User: The target is the Fe2+/Zn2+ uptake regulation protein from Paenibacillus: MNRNSMISFVQSDSKREPVHLTQQREAVLSFVNQAESPATAIEIYLGMRATTKRISLSTVYCSLKYFVKNGIVRELNEDHTSKRYECIAK

The starting design is an 87-residue minibinder: SRRAALALVEIHFGDDVPMTESFRNQLAQAFVDFFAAIRREASLRNVERGVRQREDIFRRNMPDRELAEDEIDAMRSLLRDIMHMMQ

This is the structural model for those sequences.
């Protein structure tokens, strides 16, 4: 799948559709869901790279913003540092 | 340093964006400029300035690609995270 097609697909189906997950976006959500504690975007990126998943930091940030917007992930900003992310209770 | 800036370009975009060497170098220089700006003044104003610089670089190098709000917000979040790690 080329880069432009992936981005266009994600953006064109944004606000009126059910949460639509790509394979990479699903992987980000799975990582956040399994994390023992809230994690920063960079920690999520590094953790996913440790399991040999090929993902860009841009995709991690975009995925997290999408999940926060759709009420799937909570964004925590508690101490003047990088925001941390956790799944909202199932 | 310039080496760290080039590494951040690769980390940020990976293989998601086809980049010429010139495009890659422009983004790396934008990180260098951002590091210098944040060392002088860690502020959200300088973060926004960095975001606009990156938007301009993208528009110049990929004029047929429109940056979505989510992509711009991701850039902003990255620059804010870098600012916090430097301070």
């Amino acid at each position: 799948m080329n880069r432009n097609s992936m981005i266009s697909f994600v953006q064109s189906d944004s606000k009126r559709e059910p949460v639509h997950l790509t394979q990479q976006r699903e992987a980000v959500l799975s990582f956040v869901n399994q994390a023992e504690s809230p994690a920063t975007a960079i920690e999520i990126y590094l953790g996913m790279r440790a399991t040999t998943k090929r993902i860009s930091l841009s995709t991690v940030y975009c995925s997290l913003k999408y999940f926060v917007k759709n009420g799937i992930v909570r964004e925590l900003n508690e101490d003047h540092t990088s925001k941390r992310y956790e799944c909202i209770a199932k | 340093s310039r080496r760290a800036a080039l590494a951040l370009v690769e980390i940020h975009f990976g293989d998601d964006v086809p980049m010429t060497e010139s495009f890659r170098n422009q983004l790396a220089q934008a990180f260098v400029d951002f590091f210098a700006a944040i060392r002088r003044e860690a502020s959200l104003r300088n973060v926004e300035r960095g975001v606009r610089q990156r938007e301009d670089i993208f528009r110049r190098n990929m004029p047929d690609r429109e940056l979505a709000e989510d992509e711009i917000d991701a850039m902003r979040s990255l620059l804010r995270d870098i600012m916090h790690m430097m301070q």

Where do they meet?

Advisor: Binder I11 and H12, in helix 1, form backbone hydrogen bonds with target L57 and S58. In the following loop, D15 pairs with target R54, and D16 hydrogen-bonds to target S56 and T59. Binder helix 4 lies across target Y61 and reaches the target loop containing H80, T81 and S82. All structures and outcomes here are computed by a model rather than measured.

User: What does the binder substitution E55→I do?

Advisor: The modelled interface deteriorates sharply, so the parent sequence stays. Binder E55, in helix 3, has no steady target contact, yet the mutant cannot be placed reliably on the target. Losing a charged, helix-friendly residue might disturb the binder's fold, but the contacts offer no explanation.

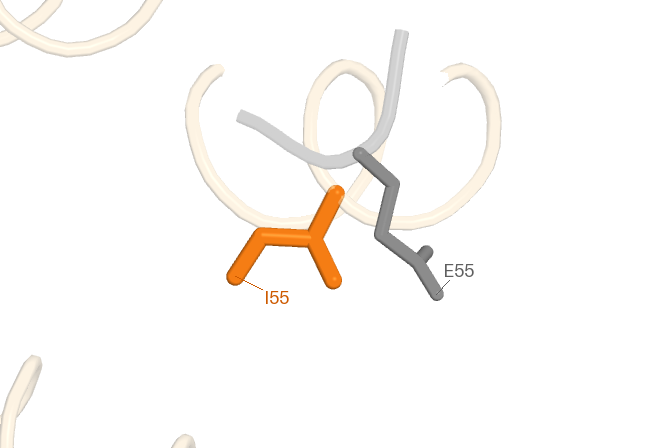
E55→I, with the old side chain gray and the new one orange; target residues, blue in close-ups, are too distant to appear. Here and below, any dashes link polar atoms that lie close in one sampled model; the text goes by what most predictions agree on, which may be fewer bonds.

User: And D81→A?

Advisor: The modelled interface again deteriorates greatly, and D81 is retained. This helix 4 aspartate rests against target Y61 and S82 and hydrogen-bonds to both. Alanine's methyl group cannot accept hydrogen bonds, which may be why no convincing complex emerges.

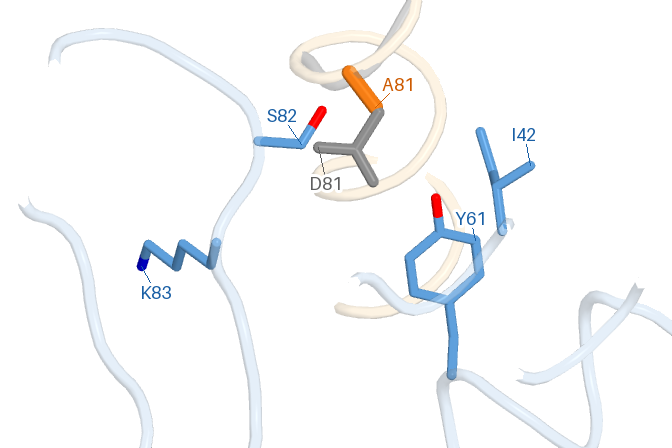
D81→A laid onto the parent's pose, with target I42, Y61, S82 and K83.

User: What happens with I11→A?

Advisor: The modelled interface improves greatly, and this mutant becomes the parent sequence. Like isoleucine, alanine sits against target Y45 and L57 and makes the backbone hydrogen bond to L57. The contacts therefore don't explain the gain, though alanine may suit the geometry of helix 1 better than beta-branched isoleucine.

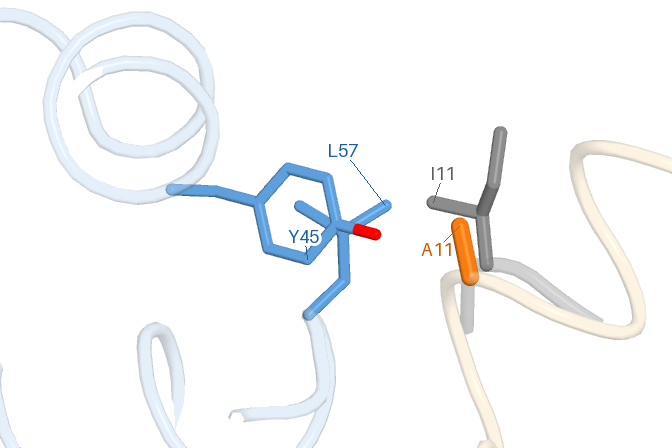
I11→A beside target Y45 and L57.

User: How about H84→Y?

Advisor: This improves the modelled interface and is carried forward. In the current parent, binder H84 on helix 4 touches only target T81, whereas tyrosine reaches target H80 too. Its larger ring plausibly covers more of that loop.

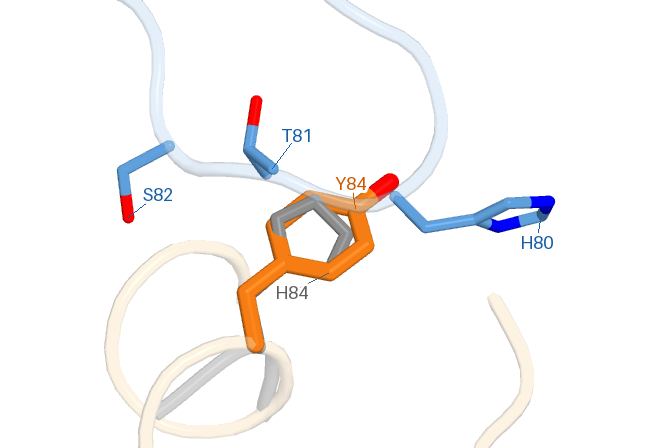
H84→Y with target H80, T81 and S82.

User: What does A11→L do?

Advisor: The modelled interface is essentially unchanged, so A11 stays. Leucine keeps the backbone bond to target L57 but loses the packing against Y45 and L57. Elsewhere, binder A74 replaces D70 against target C62, and binder S77 gains a hydrogen bond to target K65. Since leucine is as large as isoleucine, the latter's drawback is probably shape rather than bulk.

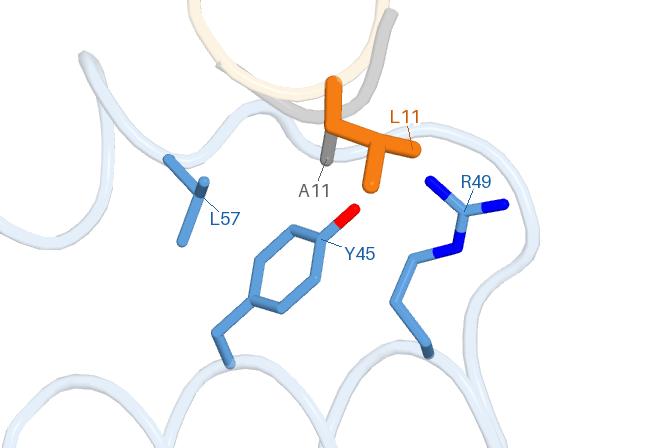
A11→L with target Y45, R49 and L57.

User: And its neighbour, H12→F?

Advisor: The modelled interface improves, and F12 joins the parent sequence. Phenylalanine preserves histidine's packing against target L57 and S58 and the backbone pairing with S58, while its backbone gains another hydrogen bond to that serine. The nonpolar ring may settle better beside the leucine, positioning the main chain for this bond.

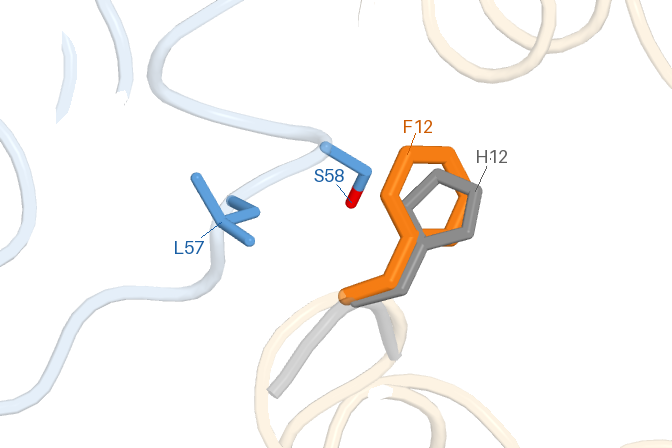
H12→F beside target L57 and S58.

User: What comes of P63→G?

Advisor: The modelled interface deteriorates, so proline is kept. Neither residue in this binder loop engages the target consistently. Binder L78 gains contact with target I42, while binder D16 loses its hydrogen bond to target S56. Flexible glycine may loosen a loop that proline holds in shape.

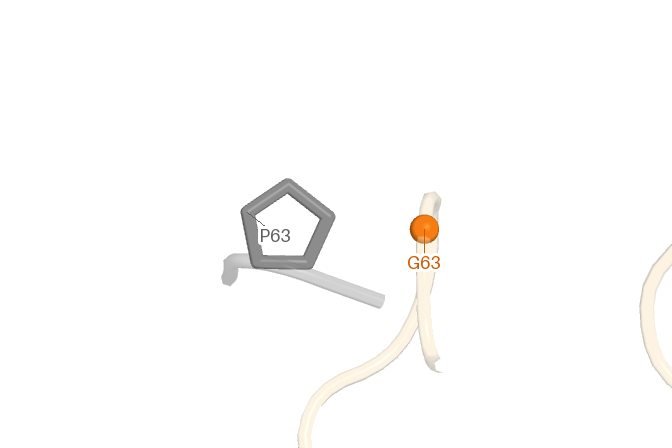
P63→G, with the old binder laid onto the new pose and no target residue nearby.

User: How does I72→A fare?

Advisor: Here too the modelled interface deteriorates, and the substitution is dropped. This helix 4 position has no lasting target contact either way, but binder F12 loses its packing against target L57, and binder D16 its bond to target S56. Isoleucine may brace the binder's fold in a way that smaller alanine cannot.

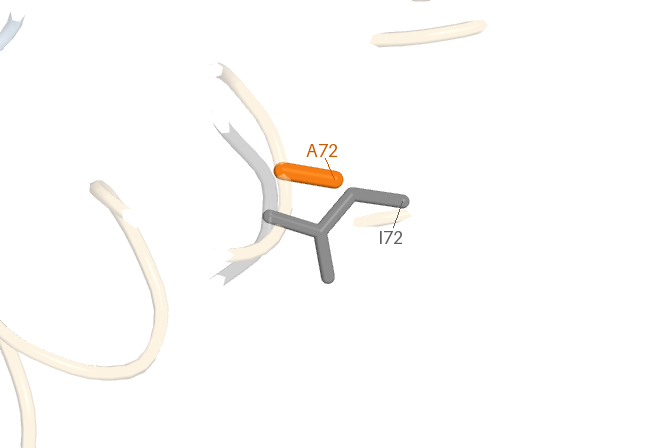
I72→A, with the old binder laid onto the new pose and no target residue in range.

User: What about E55→R?

Advisor: The modelled interface holds steady, and E55 remains. Neither side chain makes a persistent target contact. Since charge reversal is tolerated, the isoleucine result probably reflects hydrophobicity or branching rather than a need for negative charge.

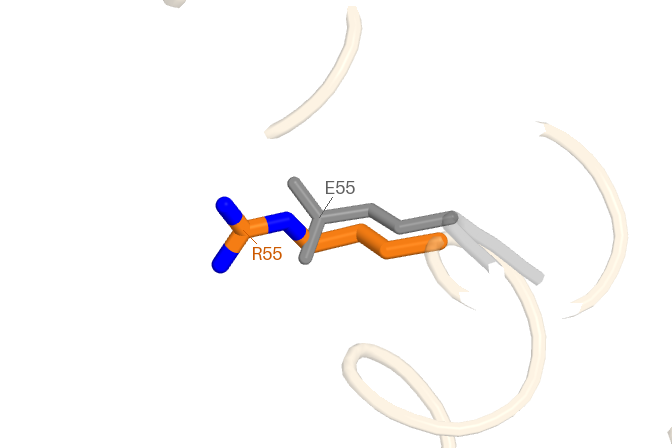
E55→R, with no target residue close enough to draw.

User: And P18→E?

Advisor: There is no real change in the modelled interface, so the parent sequence stands. Neither residue at this binder loop position has a regular partner on the target, and proline's rigidity seems dispensable here.

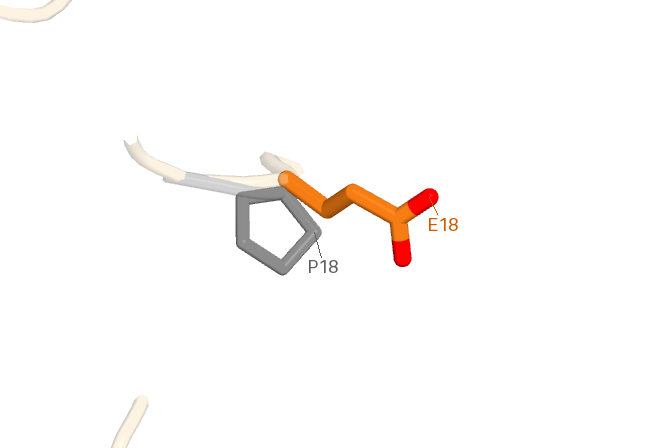
P18→E, with the old binder laid onto the new pose and no target residue nearby.

User: What does the reversal Y84→H do?

Advisor: It leaves the modelled interface about the same, and Y84 is kept. Histidine touches target H80 and T81 as tyrosine does, adding contact with S82 and a hydrogen bond to the H80 backbone. Meanwhile, binder D81 trades its hydrogen bond to target S82 for packing, and binder A11 stops packing against target L57. These shifts may cancel; tyrosine's earlier advantage is not evident with F12 present.

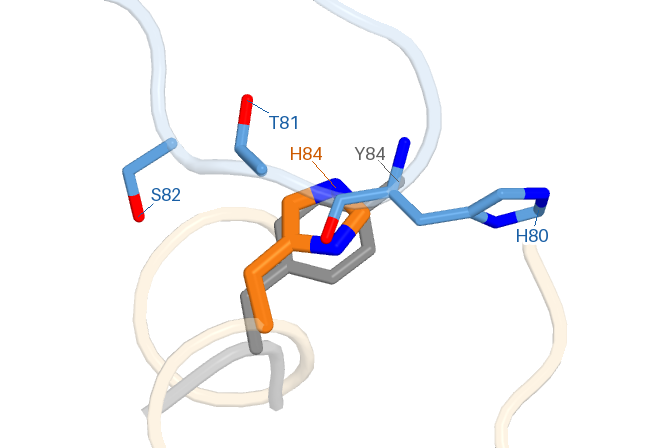
Y84→H with target H80, T81 and S82.

User: What happens with D81→Q?

Advisor: The modelled interface deteriorates markedly, so aspartate stays. Glutamine still hydrogen-bonds to target S82 and now touches target I42, but the bond to target Y61 disappears, as does binder A11's packing against target L57. A longer, neutral side chain seems unable to bridge the two hydroxyl-bearing residues.

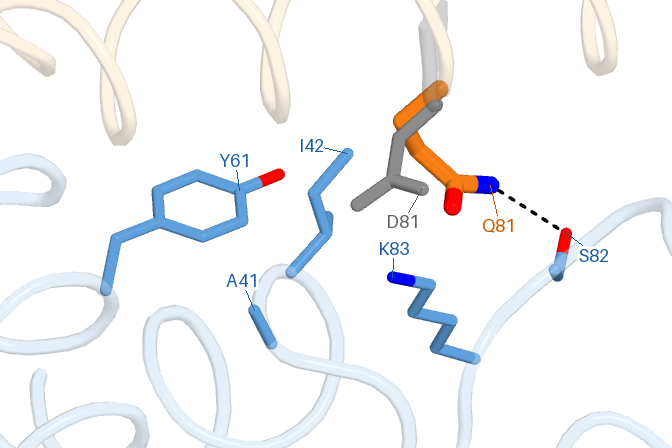
D81→Q among target A41, I42, Y61, S82 and K83.

User: And D81→R?

Advisor: This mutant is set aside, as the modelled interface deteriorates severely. Aspartate's bonds to target Y61 and S82 give way to a complex with no dependable arrangement. Arginine is probably too long, and its positive charge may be unwelcome near target K83.

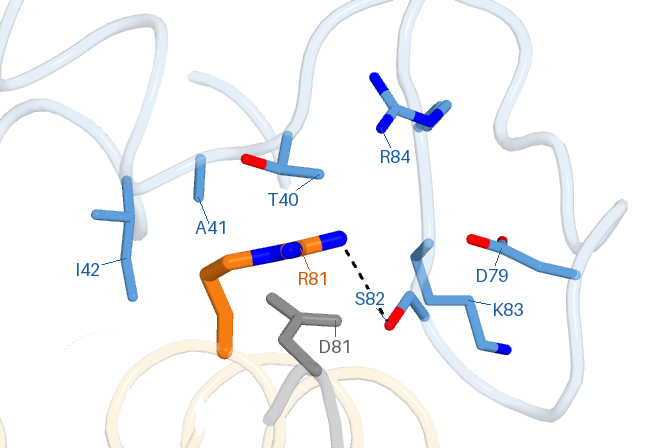
D81→R with nearby target residues including I42, D79, S82 and K83.

User: How about L44→E?

Advisor: The modelled interface stays level, and L44 is retained. Neither residue at this helix 3 position holds a target contact. Binder A11 loses packing against target L57, while binder R80 is no longer close to the similarly charged target K83, possibly an even trade.

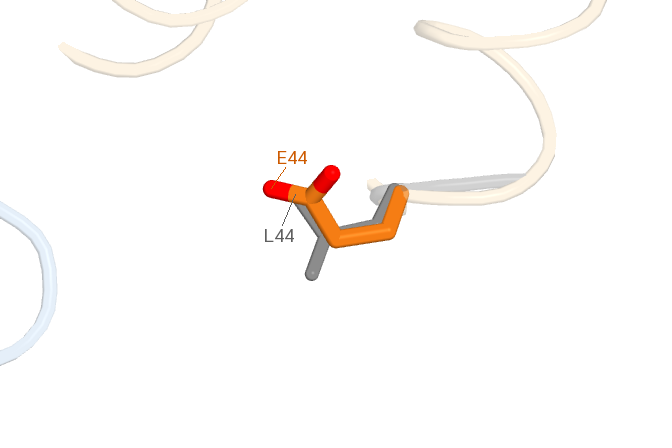
L44→E, with the old binder laid onto the new pose and no target residue in range.

User: What does S77→M do?

Advisor: It makes little difference to the modelled interface, so serine stays. Both residues lie against target Y61 from helix 4. Binder M85 gains contact with target I42, and binder A11 loses packing against target L57. The longer, greasier side chain apparently adds nothing overall.

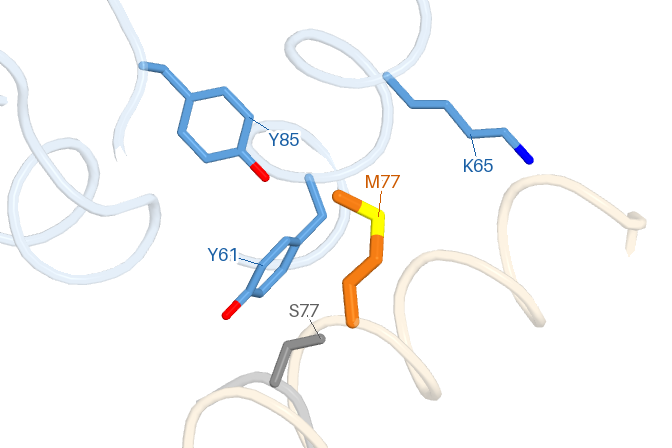
S77→M with target Y61, K65 and Y85.

User: What about D81→T?

Advisor: The modelled interface deteriorates steeply, and the parent sequence is unchanged. The mutant has no trustworthy placement on the target. Threonine can hydrogen-bond, but its lone hydroxyl on a branched side chain probably cannot replace the carboxylate linking target Y61 and S82.

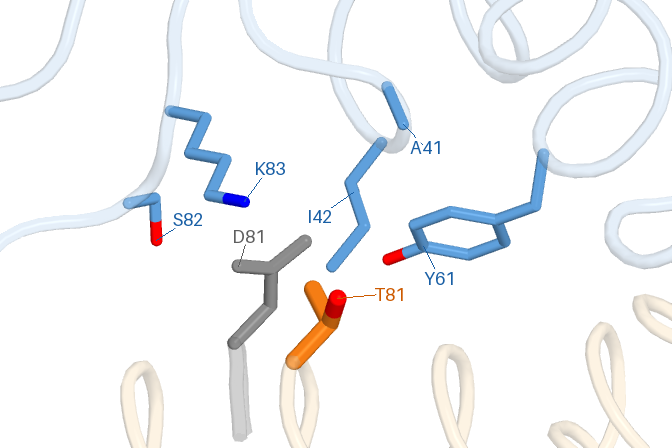
D81→T laid onto the parent's pose, with target A41, I42, Y61, S82 and K83.

User: And D73→W?

Advisor: The modelled interface is much the same, so D73 remains. This helix 4 aspartate forms a salt bridge with target K65, whereas tryptophan leans on target Y61 and K65. The new packing may just compensate for the lost charge pair.

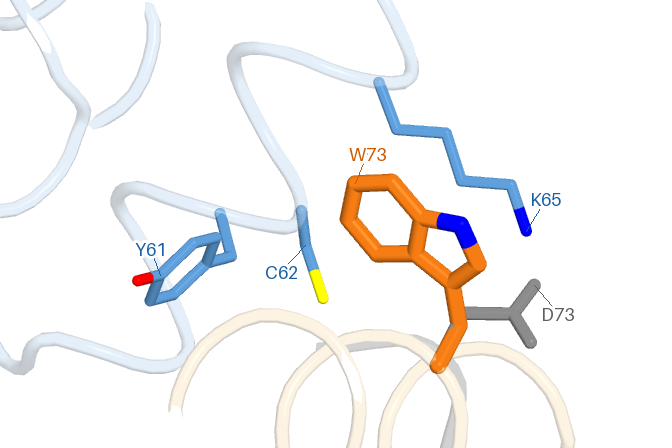
D73→W with target Y61, C62 and K65.

User: Which design is best overall?

Advisor: The one carrying I11→A, H12→F and H84→Y, whose modelled interface is confidently predicted and greatly improved over the start: SRRAALALVEAFFGDDVPMTESFRNQLAQAFVDFFAAIRREASLRNVERGVRQREDIFRRNMPDRELAEDEIDAMRSLLRDIMYMMQ

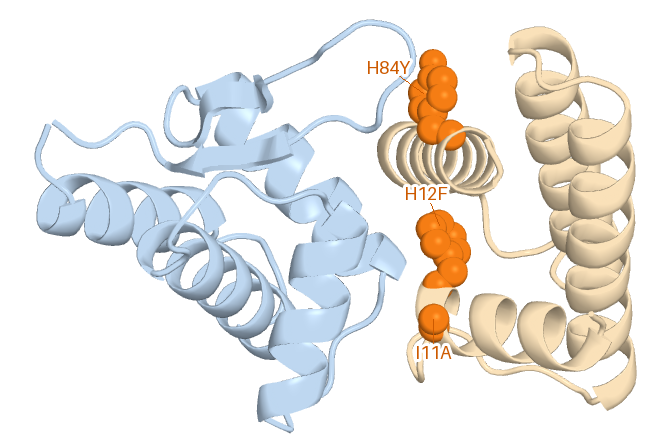
The final complex, with the target pale blue, the binder pale orange and side chains that differ from the start as orange spheres.

User: What does this target want from a binder?

Advisor: Above all, the predictions favor aspartate at binder position 81, hydrogen-bonded to target Y61 and S82. In helix 1, they favor backbone pairing with target L57 and S58, with alanine or leucine at binder position 11 and phenylalanine at 12.

Binder A74, S77 and L78 cover target Y61, while binder D15 and D16 engage target R54 and S56. Of these, only position 77 is varied, and it also accepts methionine. Binder position 73 takes aspartate or tryptophan, and position 84 suits a ring against target H80 and T81, with tyrosine and histidine comparable in the final sequence.

The predictions argue against alanine, glutamine, arginine or threonine at binder position 81, and against isoleucine at 11. They also disfavor isoleucine at 55, glycine at 63 and alanine at 72, binder positions that lack steady target contacts but may support the fold that presents the interface.